The target is a response regulator transcription factor from Eggerthellaceae, possibly a single domain of the full protein. Its site combines a C-terminal helix with an N-terminal loop and the helix that follows it. The binder is an antibody Fv. Every structure and binding outcome here comes from prediction, not measurement.

Target sequence: MSAWKNLSLRRAEPPTQGGQSLETFIDQNLVAYGAARQLSKREAEVLRLVLLGKDNQNIATAMHLAPSTVKVHMHHILQKAERSNRKELIQDFWEFS

Starting design: VH: QVQLVQSGAEVKKPGSSVKVSCKASGGFIKYLTVSWVRQAPGQGLEWMGWIRPLFESINYAQKFQGRVIITADESSNTAYMELNSLKSEDTAVYYCAKLKLYFGKRRSRRDIPVFEIWGQGTMVTVSS VL: DIVLTQTPLSLPVSLGDQASISCRSSQSLVDSNGNNFLHWYLQKPGQSPKLLIYKASNRASGVPDRFSGSGSGTDFTLKISRVEAEDLGVYFCSQSLDWSPFTFGAGTKLELK

Modelled complex:
Amino acid sequence: MSAWKNLSLRRAEPPTQGGQSLETFIDQNLVAYGAARQLSKREAEVLRLVLLGKDNQNIATAMHLAPSTVKVHMHHILQKAERSNRKELIQDFWEFS
Amino acid sequence: QVQLVQSGAEVKKPGSSVKVSCKASGGFIKYLTVSWVRQAPGQGLEWMGWIRPLFESINYAQKFQGRVIITADESSNTAYMELNSLKSEDTAVYYCAKLKLYFGKRRSRRDIPVFEIWGQGTMVTVSS
Amino acid sequence: DIVLTQTPLSLPVSLGDQASISCRSSQSLVDSNGNNFLHWYLQKPGQSPKLLIYKASNRASGVPDRFSGSGSGTDFTLKISRVEAEDLGVYFCSQSLDWSPFTFGAGTKLELK
Repeated sequence: MSAWKNLSLRRAEPPTQGGQSLETFIDQNLVAYGAARQLSKREAEVLRLVLLGKDNQNIATAMHLAPSTVKVHMHHILQKAERSNRKELIQDFWEFS
Repeated sequence: QVQLVQSGAEVKKPGSSVKVSCKASGGFIKYLTVSWVRQAPGQGLEWMGWIRPLFESINYAQKFQGRVIITADESSNTAYMELNSLKSEDTAVYYCAKLKLYFGKRRSRRDIPVFEIWGQGTMVTVSS
Repeated sequence: DIVLTQTPLSLPVSLGDQASISCRSSQSLVDSNGNNFLHWYLQKPGQSPKLLIYKASNRASGVPDRFSGSGSGTDFTLKISRVEAEDLGVYFCSQSLDWSPFTFGAGTKLELK
């Protein structure tokens, strides 16, 4: 059994580190990451929501897009970042930062 | 930059257990790969295991399988290593370390892990 | 397990000397793309290890250019062009080709004559 599954993952508030919210830390680094991976503005917006833990339906709702459009953006982000899946993409961002 | 701060030194009796903490700052434990490495006095380094919370993945060195438990707690931003059934040869400084995974573009797809950032170490002394 | 053999185990120097440390692997550490899974760390007295060189030849951030790494496959070398007092300590090579377990050399103590 994974030791990770013994942890509470419920969050009422964004996590903080050193007095900064997760959102602030992401926003500080996302512009540089998007430039380095040649992401479009829409792709960077999708990635921001991915990094905040949103699934494709929540992203579609937040950006007023069809879920199929979000899936296309995800495909392009993965190709530009040279990653195979969502978790690898998230890791790529945090390793860049 | 990520920093790792470990719990203080411990003195233990044979047969007991120890749990060392490793608190991250400047980053989020969920997105780190955290390894545990020990060093007996005057000796080299010995890898014990790692945890990748994002991937819900844990790996233990075979030598420690069954005695070591590595966990992470997102709410406290802390990783833990617990070593059970302590023996005198378990006397060592225990380090947590953040791995950085170097990798090329898709055509060079192999992860190359490196111990990038180390905690300050925790001395665990096992004496009768 | 991949065994890393460091030579020498003790390296007495005078400040300003060039120092050279060898790490030999029981198995090739280079992949088909030329990536070497060999890294170097320095542990100063009373401190935790610090990354110096990754992928055989790349200096970590903040590491002075007097440190250089070379080699490929099974034979690797760390060189210090002019030893300074802050360079004293124990140097470890490490491999990350085989993750179960990651392994380290026994260390080379760089110390004053």

Binder residues are marked HC (heavy chain) or LC (light chain), and unmarked residues belong to the target. Numbering is sequential along each chain. The starting design is the first running best.

## Step 1: HC F28S, S57L, G104L

The predicted annotation for HC F28S, S57L and G104L is strongly affinity-reducing. No reliable pose emerges. HC F28, in CDR-H1, originally lies against P15, T16, Q17, L22, F25 and W94, a largely nonpolar surface that serine probably cannot cover. The other two positions had no stable contacts, but their substitutions may contribute.

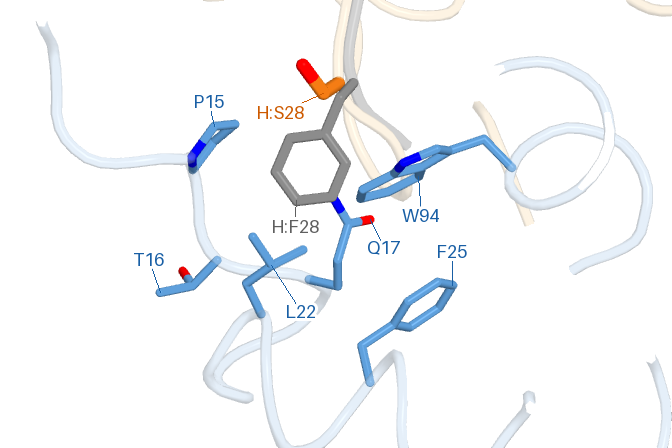
HC F28S with target P15, Q17, L22, F25 and W94, showing the old side chain in gray, the new in orange and the target in blue. Throughout, dashed lines are the polar contacts of just the one model drawn; the description keeps to bonds found in a majority of the models.

## Step 2: HC E56G, K105S

Carrying HC E56G and K105S, the binder is predicted to bind like the running best, which is retained. CDR-H2 loses the contact between HC E56 and W4, while HC 105 in CDR-H3 still only grazes E82. The pose moves, and the HC L101 backbone gains a hydrogen bond to E95. Neither original side chain appears essential.

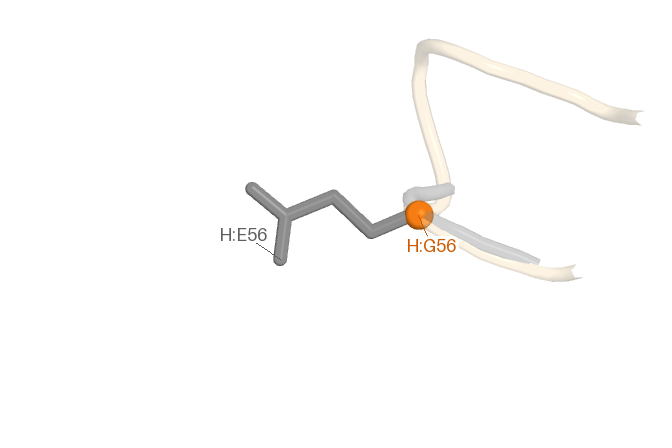
HC E56G, with the old binder overlaid on the new pose and no target residue close enough to draw.

## Step 3: HC R52Y, R106D

The HC R52Y and R106D variant is expected to be far less able to bind the target. Its pose is unresolved. HC R52 had hydrogen-bonded to Q91, while HC R106 rested on E82 and bonded to the R83 backbone. Aspartate near acidic E82 may be repelled, though either substitution could be responsible.

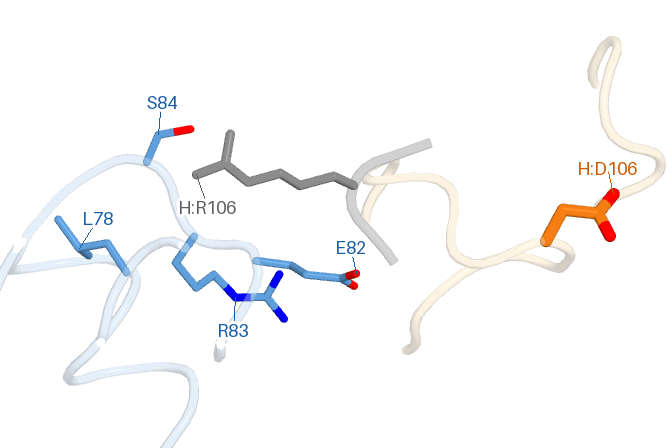
HC R106D overlaid on the earlier pose, with target L78, E82, R83 and S84.

## Step 4: HC F28A, L54D

Our model estimates that HC F28A and L54D sharply diminish binding. The complex cannot be placed with confidence. Alanine removes the ring facing L22 and F25, and aspartate puts a charge where HC L54 met K87, I90 and Q91. Both changes plausibly cost nonpolar packing.

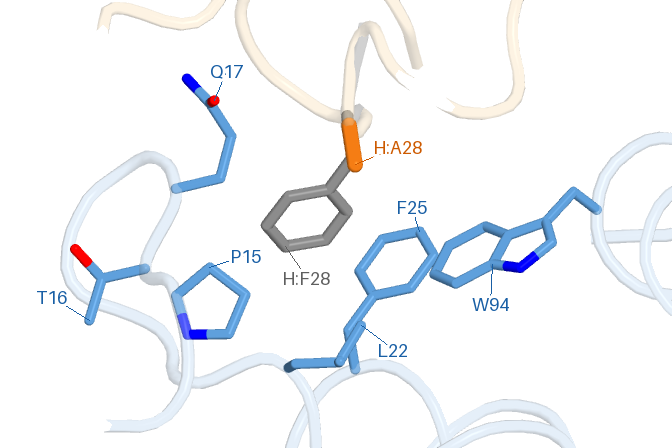
HC F28A overlaid on the earlier pose, with target P15, Q17, L22, F25 and W94.

## Step 5: HC G27R, Y31F

In summary, HC G27R with Y31F is a predicted improvement and becomes the running best. Where glycine only brushed Q17, HC R27 lies against W94, which HC F28 no longer contacts. HC F31 keeps tyrosine's packing on I90 and W94, and the HC L101 backbone bonds to E95. Arginine's long side chain may suit the indole face, and shedding a hydroxyl may suit the nonpolar patch.

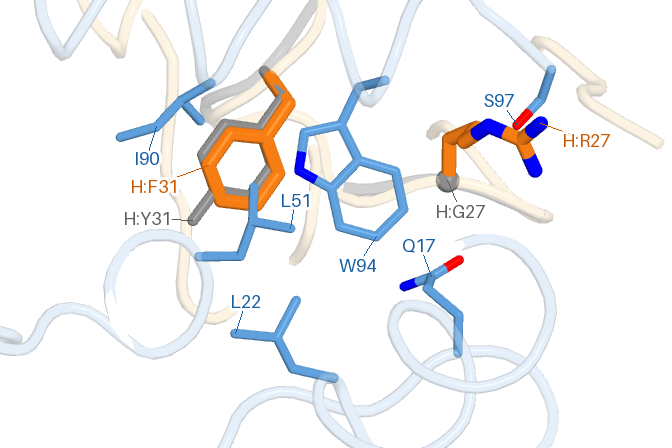
HC Y31F and G27R with target Q17, L22, I90, W94 and S97.

## Step 6: HC R27Y, L99N

Against the running best, the computed binding outcome for HC R27Y and L99N is a loss. Tyrosine preserves the W94 packing and adds a bond to that residue's backbone, while HC 99 stays marginal to E95. The binder repositions, gaining contacts from HC F28 to W94 and HC F103 to D92 but losing the HC L101 bond to E95. These mixed changes do not clearly explain the result.

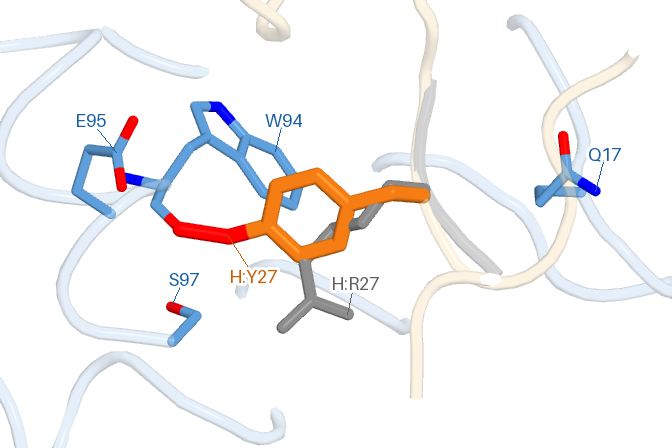
HC R27Y with target Q17, W94, E95 and S97.

## Step 7: HC R27G, F31Y, F115M

The predicted annotation for HC R27G, F31Y and F115M is affinity-reducing. The first two reverse step 5, and HC 115 has no consistent target contact with either side chain. HC 27 gives up W94, HC F28 regains it, and the altered pose lacks the HC K98 salt bridge to E95. This supports the step 5 pair without separating its members.

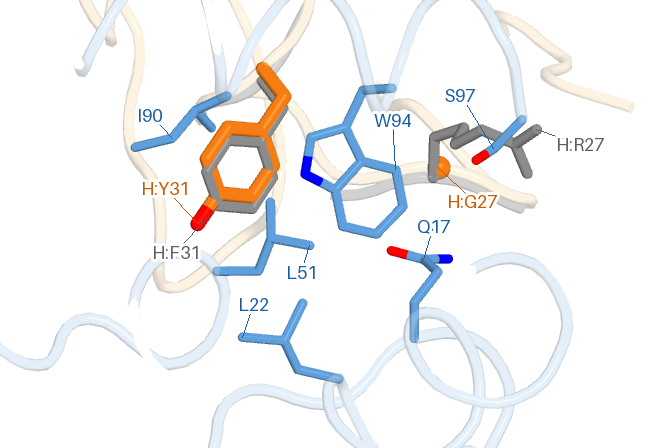
HC F31Y and R27G with target Q17, L22, I90, W94 and S97.

## Step 8: HC F28L, L101R, R107F

Carrying HC F28L, L101R and R107F, the binder is predicted to bind far worse than the running best. Of phenylalanine's partners, HC L28 keeps only P15. HC R101 forms a salt bridge with E95 but loses leucine's Q91 packing and approaches the like charge of R83. HC 107 remains out of contact. Poorer packing and repulsion could both matter in the displaced pose.

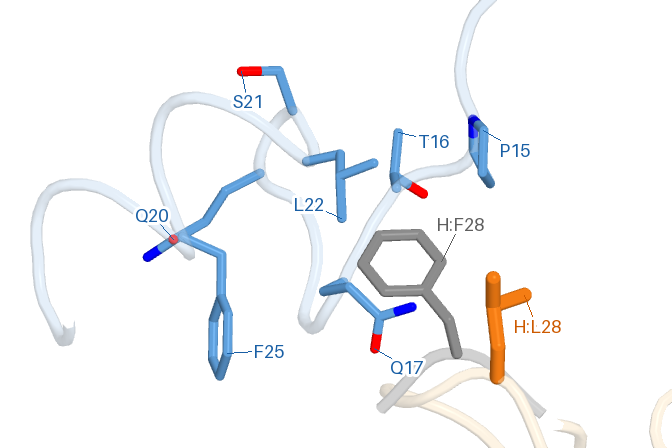
HC F28L with target P15, T16, Q17, L22 and F25.

## Step 9: HC R27V, F28T

The HC R27V and F28T variant is expected to be much less able to bind the target. No dependable pose is found. Short, branched side chains probably cannot reach W94 as arginine did, or span the surface from P15 to F25 as phenylalanine did.

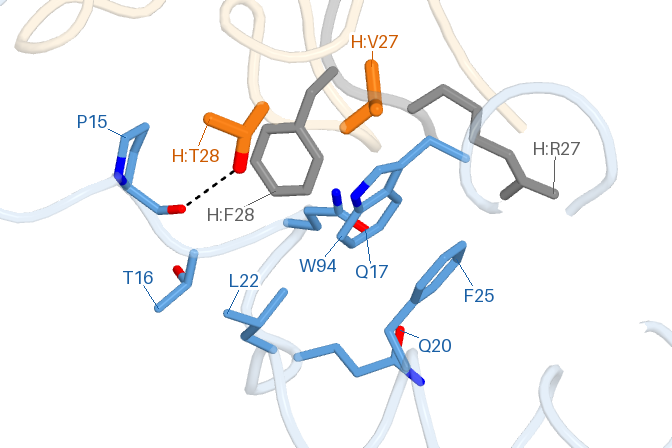
HC F28T and R27V with target P15, Q17, L22, F25 and W94.

## Step 10: HC G26L, F55M

Our model estimates that HC G26L and F55M greatly diminish binding. HC L26 presses on F25, which glycine merely skimmed, and HC M55 retains phenylalanine's contacts with K87, E88 and Q91. The pose changes, forming new bonds to Q91 and E95 but separating HC F28 from P15, HC R52 from Q91 and HC N77 from Q17. Added bulk at HC 26 may displace the loop, although this is not isolated.

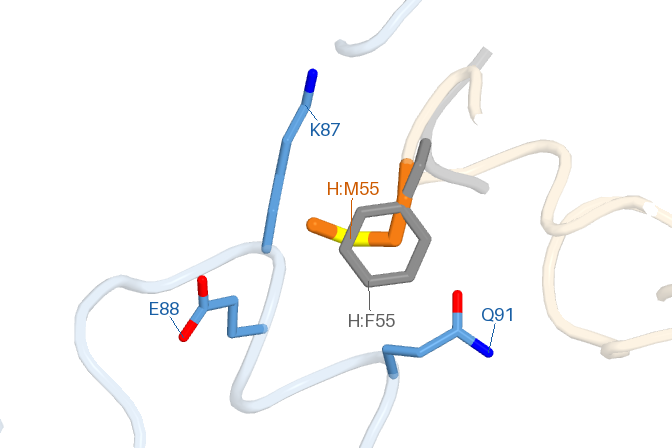
HC F55M with target K87, E88 and Q91.

## Step 11: HC K100L, S108N

Overall, HC K100L with S108N is a predicted setback. Leucine rests against E95 but cannot supply lysine's hydrogen bond to its backbone, and the pose adjusts. HC 108 has no lasting contact before or after, so losing a positive donor beside acidic E95 is the likelier cause.

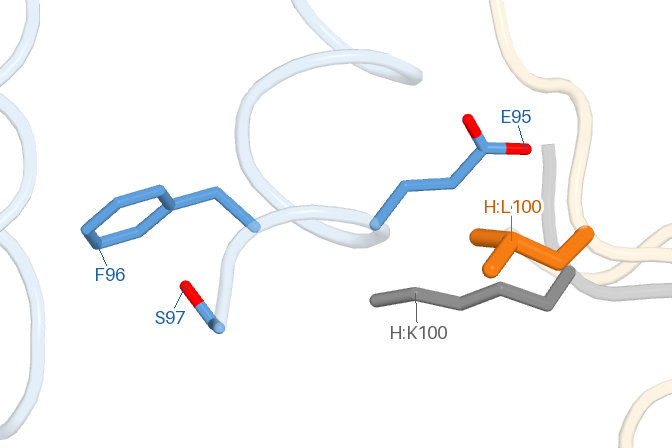
HC K100L with target E95, F96 and S97.

## Step 12: HC F31V, L54W, F103W

Relative to the running best, the computed binding outcome for HC F31V, L54W and F103W is a large loss. HC V31 keeps W94 but loses I90. HC W54 leaves K87 and Q91 for L22, L51 and W94, retaining I90, while HC F55 comes away from E88 and Q91. HC 103 keeps E82 and R83. The bulkier HC 54 may pull CDR-H2 out of register with the helix.

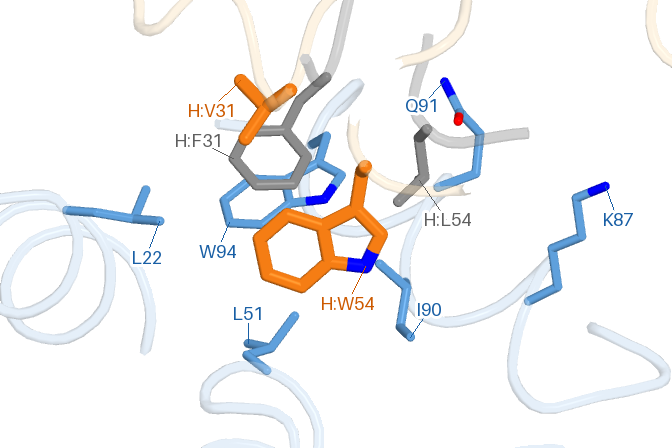
HC L54W and F31V with target L22, L51, K87, I90, Q91 and W94.

## Step 13: HC F28L, L99I

The predicted annotation for HC F28L and L99I is affinity-reducing. In a shifted pose, HC L28 again packs only against P15, though its backbone bonds to Q17. HC 99 remains peripheral to E95. Together with step 8, this suggests that leucine is hydrophobic but too small to cover L22 and F25 as well.

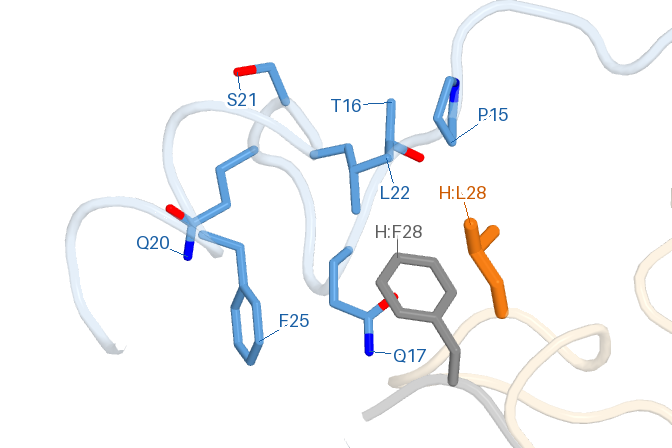
HC F28L with target P15, Q17, S21, L22 and F25.

## Step 14: HC F28W, F103I, LC N58D

Carrying HC F28W, HC F103I and LC N58D, the binder is predicted to bind better and replaces the running best. HC W28 keeps T16, Q17, L22 and F25, extends to P14, S21 and W94, and hydrogen-bonds to the P15 backbone. HC I103 largely withdraws from E82 and R83, LC 58 stays out of contact, and HC K100 takes over the E95 salt bridge from HC K98. The broad indole, with its NH donor, is the most plausible contributor.

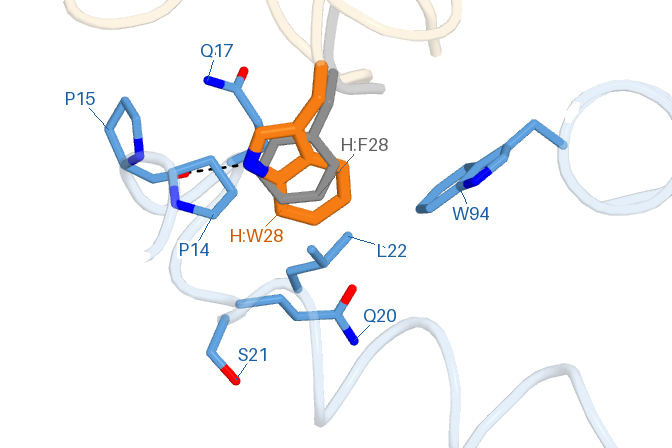
HC F28W with target P14, P15, Q17, S21, L22 and W94.

## Step 15: HC F31Q, L99R

The HC F31Q and L99R variant is expected to be far less able to bind the target. HC Q31 retains W94 but loses I90 and a backbone bond to Q91. Formerly marginal HC 99 gains a salt bridge to E95, yet the binder moves and HC W28 loses its P15 hydrogen bond. The new charge pair apparently cannot offset the disturbance to CDR-H1.

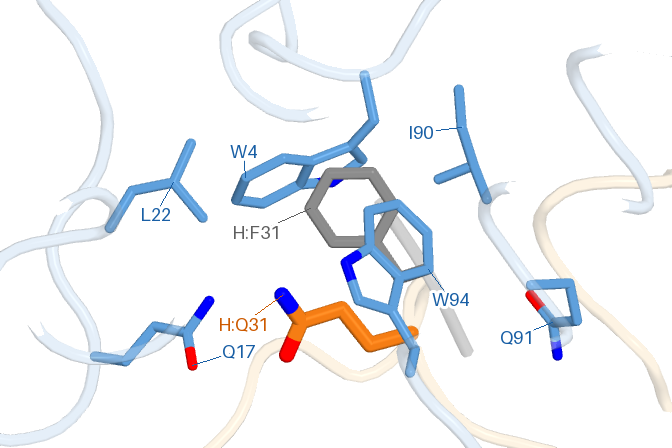
HC F31Q with target L22, I90, Q91 and W94.

## Step 16: HC L54P, E56M

Our model estimates that HC L54P and E56M severely diminish binding. The pose becomes uncertain. HC L54 had packed against K87, I90 and Q91 and made a backbone bond to K87, and proline may distort this loop. HC E56 only grazed K87 and tolerated glycine in step 2, making proline the stronger suspect.

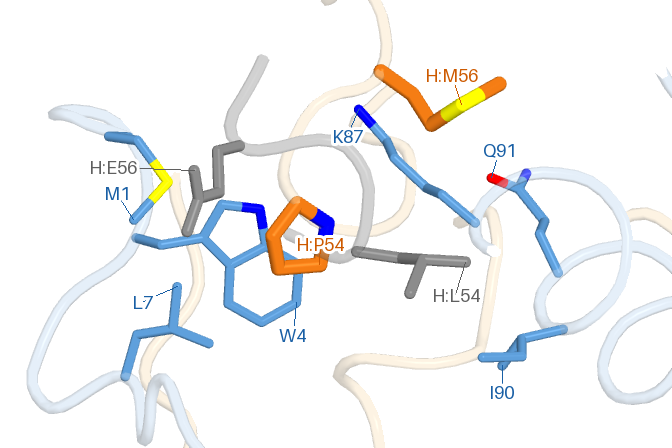
HC L54P and E56M with target W4, K87, I90 and Q91.

## Step 17: HC R27Y, W28H

Taken together, HC R27Y and W28H are a major predicted setback. No credible pose remains. HC R27 had packed against W94 and bonded to the S97 backbone, while HC W28 spanned P14 to F25. Histidine is aromatic but probably too small and polar here, and HC R27Y was also part of the predicted loss in step 6.

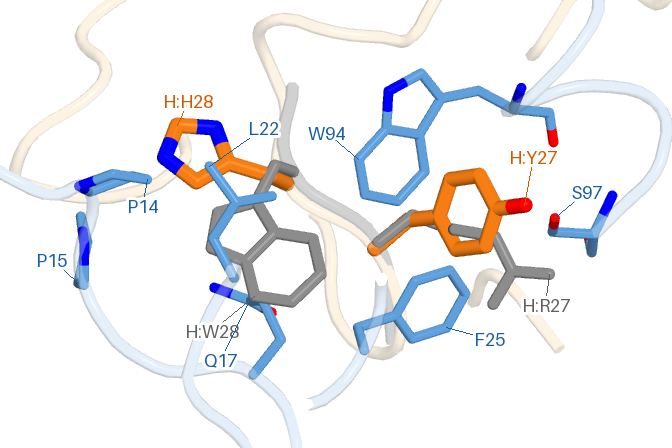
HC W28H and R27Y overlaid on the earlier pose, with target P14, P15, L22, F25, W94 and S97.

## Step 18: HC R107P, D111W

Compared with the running best, the computed binding outcome for HC R107P and D111W is a gain, and both are kept. HC 111 trades a salt bridge with R83 for packing against R83, Q91, D92 and E95 and a hydrogen bond to E88. The HC R109 backbone also bonds to R83. Tryptophan may suit this mostly acidic surface better than aspartate, while HC P107, out of contact like its predecessor, may stiffen CDR-H3.

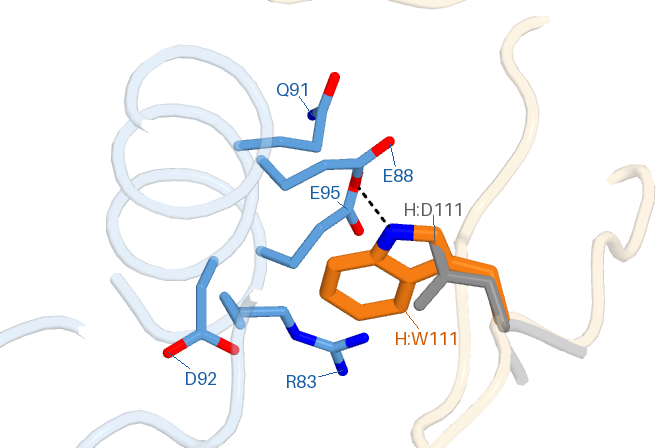
HC D111W with target R83, E88, Q91, D92 and E95.

## Final design and target preferences

The best design combines steps 5, 14 and 18: HC G27R, F28W, Y31F, F103I, R107P and D111W, with LC N58D. It has a confident modelled interface and is predicted to bind far better than the start.

Final design: VH: QVQLVQSGAEVKKPGSSVKVSCKASGRWIKFLTVSWVRQAPGQGLEWMGWIRPLFESINYAQKFQGRVIITADESSNTAYMELNSLKSEDTAVYYCAKLKLYIGKRPSRRWIPVFEIWGQGTMVTVSS VL: DIVLTQTPLSLPVSLGDQASISCRSSQSLVDSNGNNFLHWYLQKPGQSPKLLIYKASDRASGVPDRFSGSGSGTDFTLKISRVEAEDLGVYFCSQSLDWSPFTFGAGTKLELK

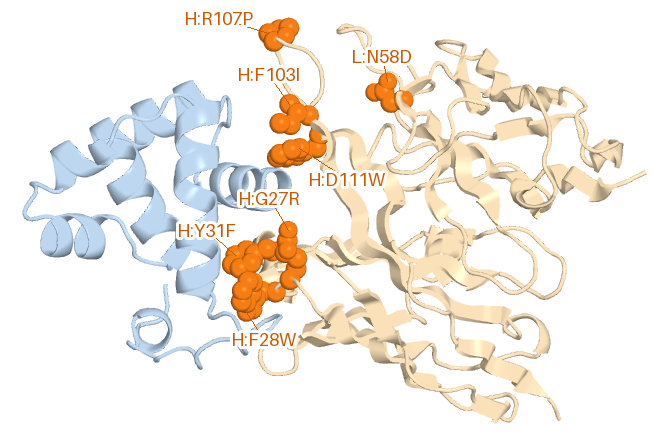
The final complex, with the target pale blue, the binder pale orange and side chains that differ from the start as orange spheres.

The heavy chain carries the interface, and because substitutions came in groups, individual preferences remain inferences. The predictions favor a large aromatic at HC 28, preferably tryptophan, against L22, F25 and the N-terminal loop. Around I90 and W94 they favor arginine at HC 27 and phenylalanine at HC 31, with glycine retained at HC 26. Along K87 to Q91, they favor keeping HC R52, L54 and F55. In CDR-H3, they favor HC K100 and L101 at E95, positive HC R106 and R109 at E82, and tryptophan at HC 111.

The predictions disfavor smaller residues at HC 28, valine or glutamine at HC 31, and aspartate, proline or tryptophan at HC 54. They also discourage like charges near E82 or R83, and adding salt bridges at the expense of nonpolar packing.